Substitutions in a helical minibinder against a bacterial toxin YdaT domain-containing protein

The binder covers a largely helical surface in the C-terminal part of a bacterial toxin YdaT domain-containing protein. This surface is rich in methionine and other nonpolar side chains, interspersed with charged and polar groups.

Target sequence: MQPLTYQQTSGFSPTAVINRSQTKQAPGHEKIRDAVRAWSAADNQDVVAALIVNEYREQGGGTIDFPDDVSRARQKLFRFLDNKFDSEKYRNNVRELTPAILAVLPLDYRGHLVEQDSFMARLAEMEKELSEAKQAVILNAPRHQKLKEMSEGIVSMFRVDPDLAGPLMAMVTTMLGAI

Starting sequence of the 94-residue, five-helix binder: SKKASRKSLIELFIEMMDLLSPVEGAEYLNILRKNPEAQENIANQERIPSLELFVDFLEQYLEKHKDEDSEMVQNARKARKSAKKSLKEARAAQ

All structures and outcomes described here are computed rather than measured. Each mutant is built on and compared with the baseline, the best design up to that point. Substitutions are always in the binder, and residues numbered above 100 belong to the target.

L53F and F54I, made together in helix 4, give a predicted loss. In the starting design, L53 rests against D163 and P167, and F54 against A170 and M171. The mutant cannot be placed reliably on the target, so its contacts offer no explanation, and neither substitution can be blamed alone.

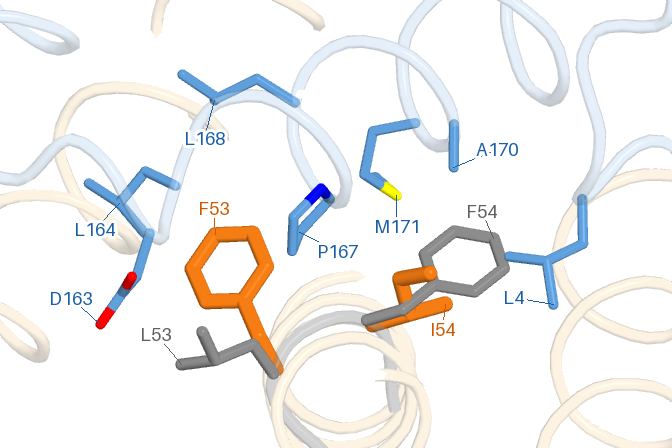
L53F and F54I, laid onto the earlier design's pose near target D163, P167, A170 and M171, with old side chains in gray, new ones in orange and target residues in blue. Throughout, dashed lines are the polar contacts of just the one model drawn; the description keeps to bonds found in a majority of the models.

I31V, in helix 2, is predicted to be tolerated. Isoleucine touches S151, and the smaller valine touches both S151 and I154, suggesting that the extra methyl group matters little. The starting design remains the baseline.

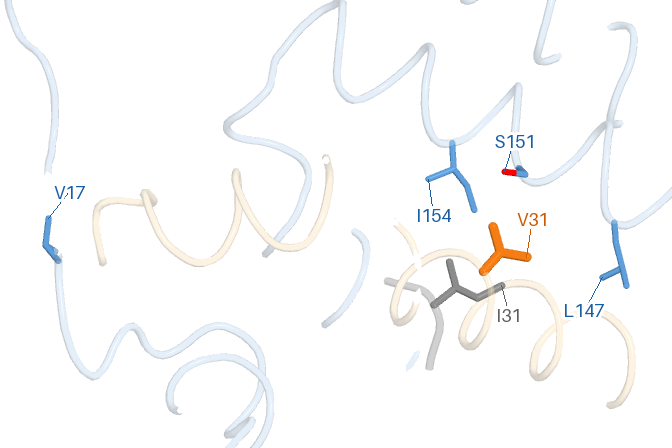
I31V with target L147, S151 and I154.

F54Q, in helix 4, produces a large predicted gain and is carried forward. Glutamine keeps the contact with M171 and exchanges A170 for P167. The whole binder also shifts: in helix 1, L9 gains M157, M16 gains I154 and L19 trades I138 for M150, while L12 draws away from L130 and M17 from M175. Replacing the rigid ring with a flexible polar chain may let the binder seat itself better overall.

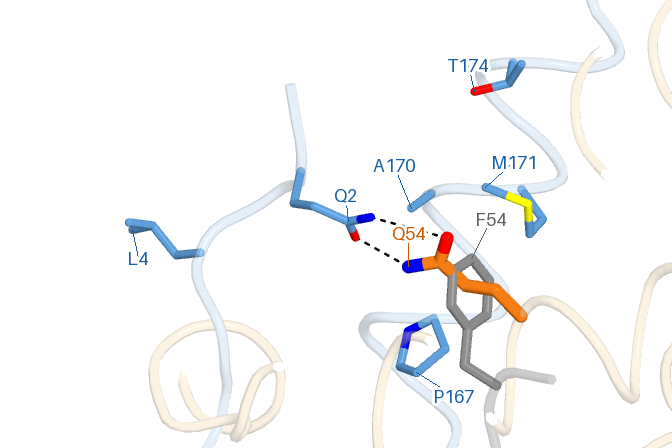
F54Q with target P167, A170, M171 and T174.

L12K, in helix 1, leaves predicted affinity essentially unchanged. Leucine only grazes M126, L130 and M157, whereas lysine lies along M126 and L130 and forms a salt bridge with E127. These plausible contacts bring no clear benefit in this baseline, and leucine stays.

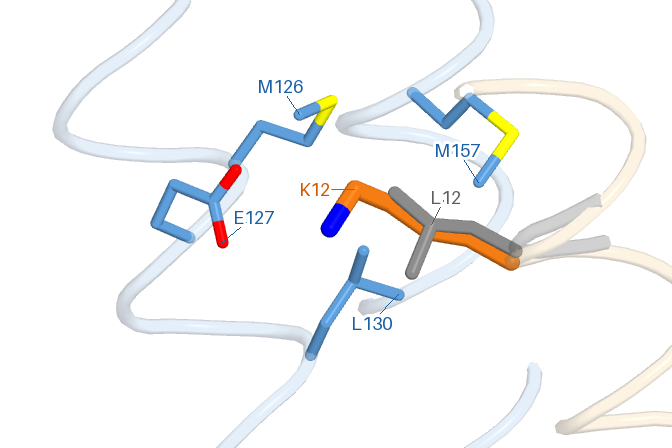
L12K with target M126, E127, L130 and M157.

With N41E in helix 3 and E46D in the following loop, the modelled interface deteriorates. N41 makes marginal contact with F158, P162 and A165, while E41 has no stable partner, and neither residue at position 46 engages the target steadily. Binder L19 also loses M150. A charge may suit the nonpolar surroundings of position 41 poorly, but the two effects cannot be separated.

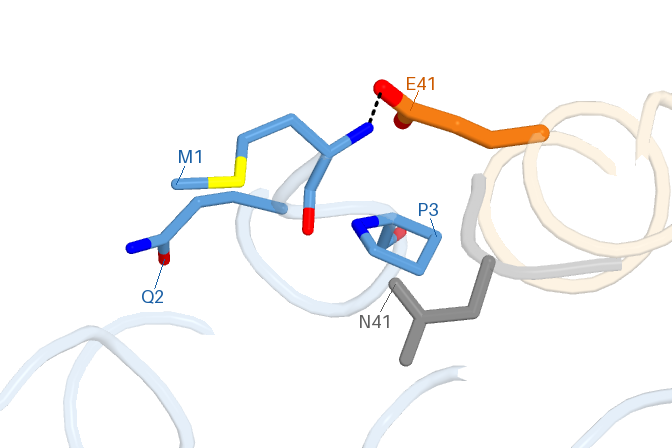
N41E, with the old binder laid onto the new pose and target M1, Q2 and P3 drawn.

L19K, in helix 1, is expected to reduce affinity sharply. Leucine sits against V137 and M150; lysine leaves both and meets K134 instead. Removing hydrophobic packing while bringing two positive groups together probably accounts for the loss, which new contacts from binder L32, R33 and N41 do not offset.

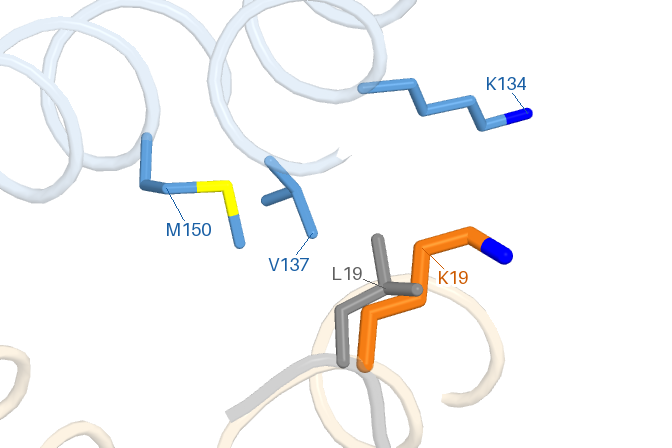
L19K with target K134, V137 and M150.

L32V, in helix 2, is predicted to be neutral and is not retained. Valine preserves the contacts of leucine with S151 and M169, so a shorter hydrophobic side chain appears sufficient. Elsewhere, binder N35 and N41 gain V155 and P162, respectively, while L9 loses M157.

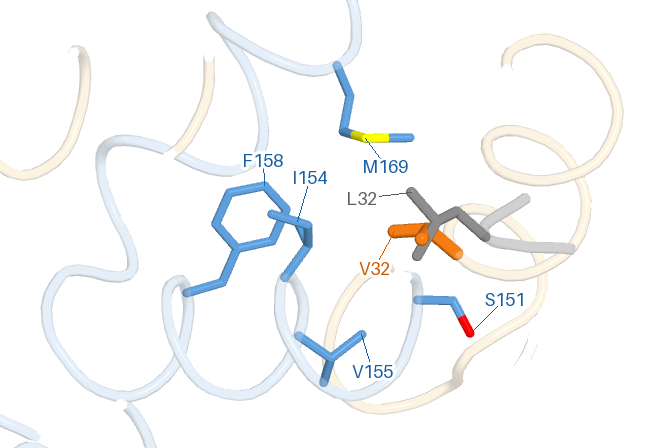
L32V with target S151, I154, V155, F158 and M169.

Combining N41A in helix 3 with L53I in helix 4 is predicted to be advantageous, and this mutant becomes the baseline. Alanine settles against P162, which asparagine only brushes. Isoleucine keeps the contacts of leucine with D163, L164 and P167 and adds L168, while binder L32 gains I154. Both substitutions plausibly improve the nonpolar fit, and neither can be credited alone.

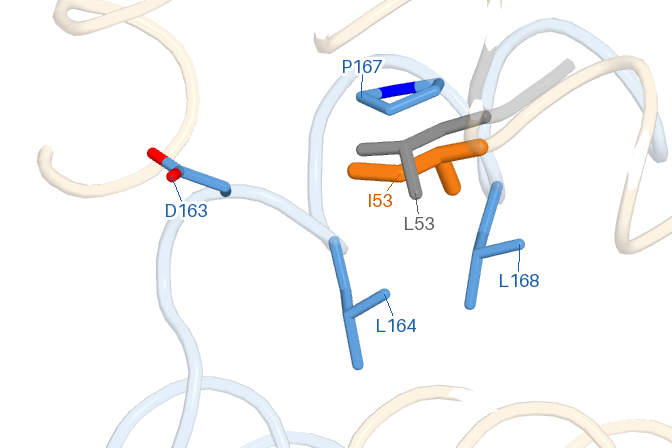
L53I with target D163, L164, P167 and L168.

L32S in helix 2, paired with S50E in helix 4, causes a large predicted loss. Serine at position 32 retains M169 but gives up S151 and I154, whereas position 50 touches P167 before and after. Binder E37, I42 and Q45 also lose contacts. Since valine is tolerated at position 32, the loss of hydrophobic bulk is a likely cause, although the new glutamate may contribute.

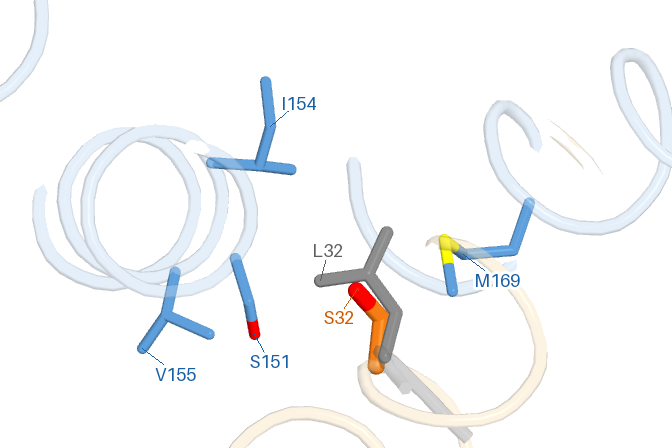
L32S with target S151, I154, V155 and M169.

R6E, a charge reversal in helix 1, has no appreciable effect on predicted affinity. Arginine forms salt bridges with D161 and D163, and glutamate puts a like charge beside both while still touching L164. Binder K2 now pairs with D163, which may compensate for the broken bridges. The baseline keeps R6.

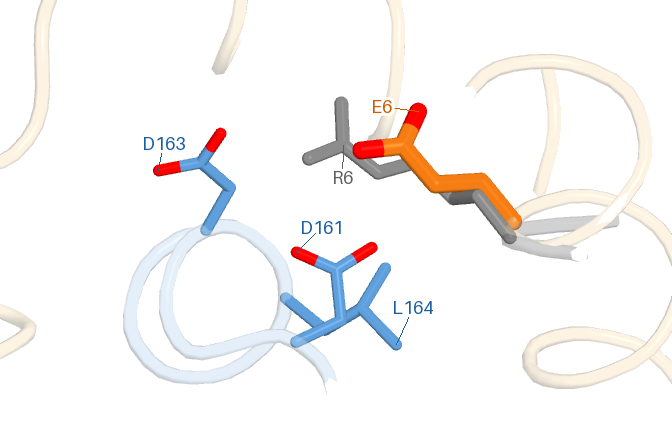
R6E with target D161, D163 and L164.

N75Y, in helix 5, is predicted to be damaging. Asparagine touches M175 and hydrogen-bonds to its backbone. Tyrosine spreads over T174, M175 and A178 but lacks that bond, and binder E37, A41 and A76 lose contacts, although M72 gains I179. The bulky ring may disturb the fit well beyond its own site.

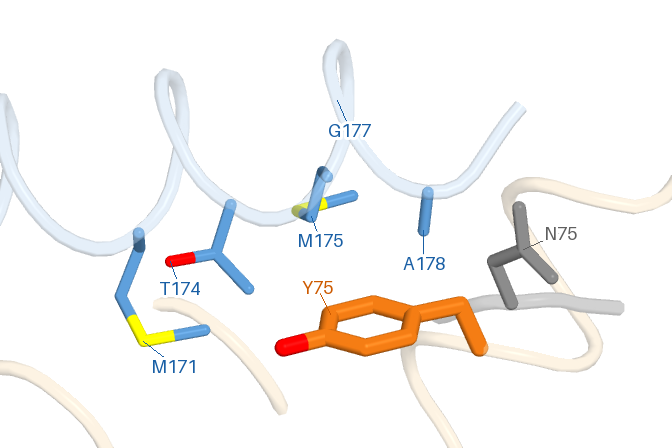
N75Y with target T174, M175 and A178.

L12K, now made in the baseline carrying A41 and I53, is expected to enhance affinity and is adopted. Where leucine contacts only L130, lysine lies against M126 and L130 and pairs with E127, and binder E15 gains packing against K134. Lysine suits such a site because its hydrocarbon stem can cover nonpolar residues while its charged tip reaches an acid. Its own contacts match those in the earlier, neutral mutant, however, so they do not explain why the outcome differs.

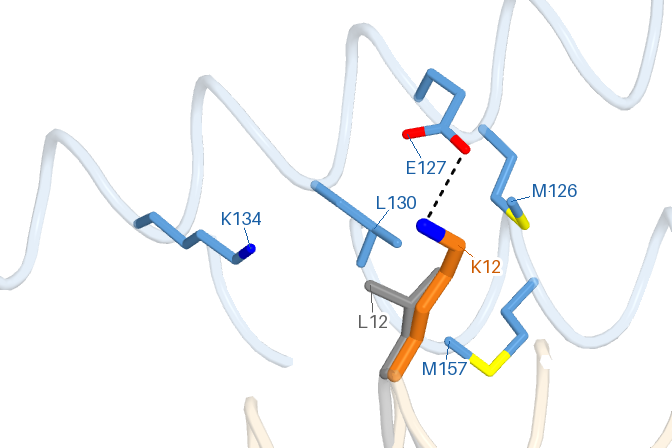
L12K with target M126, E127, L130 and K134.

L29Y in helix 2 and N75D in helix 5 are together predicted to be tolerated, leaving the baseline as it is. Tyrosine keeps M169, V172 and T173, loses L176 and adds a hydrogen bond to T173. Aspartate, which lacks the amide donor of asparagine, loses the backbone bond to M175 and only skims the target. A gain may be cancelling a loss, or both effects may be small.

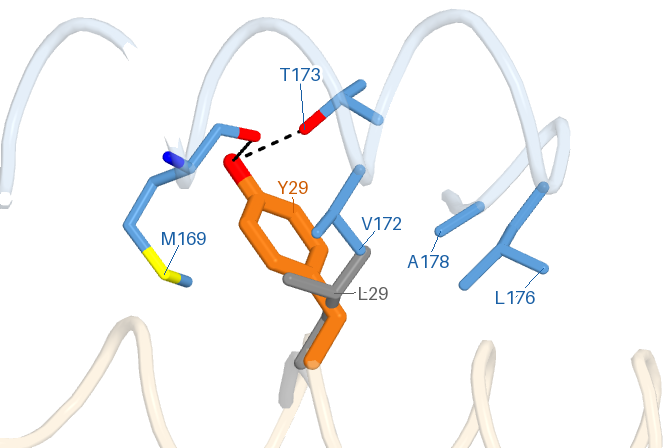
L29Y with target M169, V172, T173 and L176.

When M16Q is introduced into helix 1, the modelled interface deteriorates. Methionine lies among L130, K134, M150 and I154. Glutamine keeps all but K134, and binder E15 also loses its packing against that lysine. The two side chains are similar in length, so the likely cost is a polar amide in a mostly hydrophobic site.

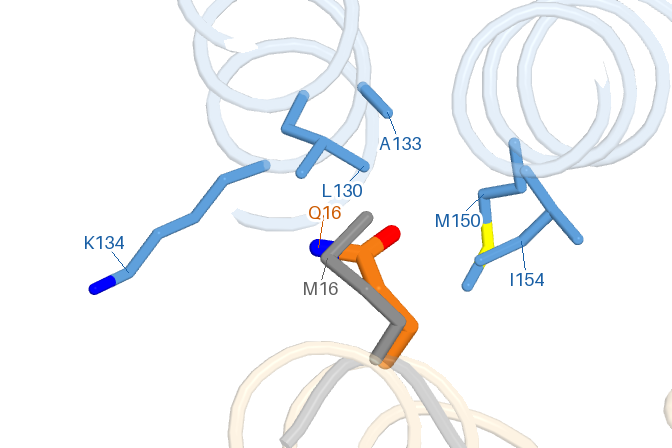
M16Q with target L130, K134, M150 and I154.

Y28L, in helix 2, yields a predicted gain and is kept. Leucine retains the contacts of tyrosine with M150 and S151 but not I154. In helix 3, A38 gains F158, while E37 loses packing against R159 but still forms a salt bridge with it. The smaller side chain may help neighbouring helices settle, although the contacts alone give no clear reason.

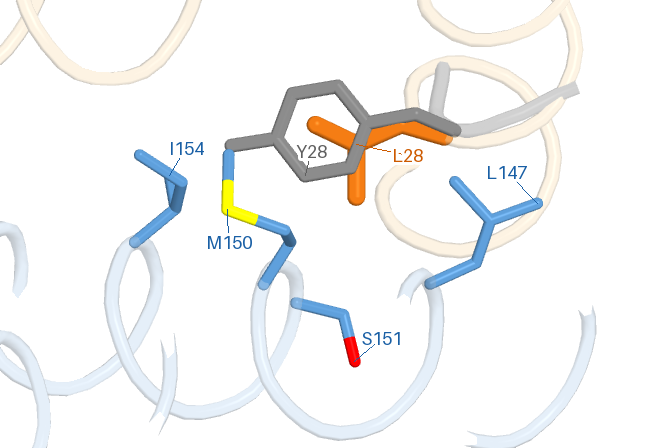
Y28L with target L147, M150, S151 and I154.

The best design overall carries L12K, Y28L, N41A, L53I and F54Q. Its interface is modelled with confidence and represents a large predicted gain over the start.

Final sequence: SKKASRKSLIEKFIEMMDLLSPVEGAELLNILRKNPEAQEAIANQERIPSLEIQVDFLEQYLEKHKDEDSEMVQNARKARKSAKKSLKEARAAQ

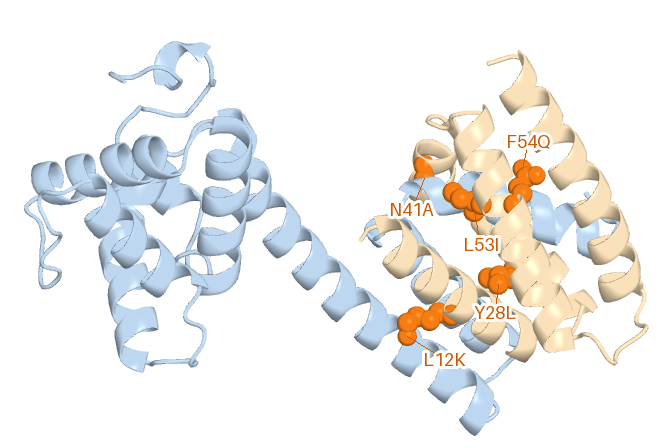
The final complex, with the target in pale blue, the binder in pale orange and side chains that differ from the start as orange spheres.

For this target, the predictions favor broad hydrophobic coverage. Binder L9, F13, M16 and L19 cover the surface that includes M126, L130, V137, I154 and M157, while L28, L29 and L32 meet M150, S151, M169 and V172. Binder F57, L58, Y61 and M72 gather around M171 and M175, although these positions, like 9 and 13, are not varied. Among those tested, the predictions favor nonpolar side chains at 16 and 19, leucine over tyrosine at 28, leucine or valine at 32, alanine at 41 together with isoleucine at 53, and especially glutamine over phenylalanine at 54.

Polar contacts complete the modelled interface. Binder K12 pairs with E127, with a benefit that depends on the surrounding design, and N75 bonds to the backbone of M175. Binder E15, E24, E27 and E37 face K134, K146, R143 and R159, respectively, while the salt bridges of R6 appear replaceable. The predictions disfavor glutamine at 16, lysine at 19 and tyrosine at 75, as well as the pairs L32S with S50E, N41E with E46D, and L53F with F54I.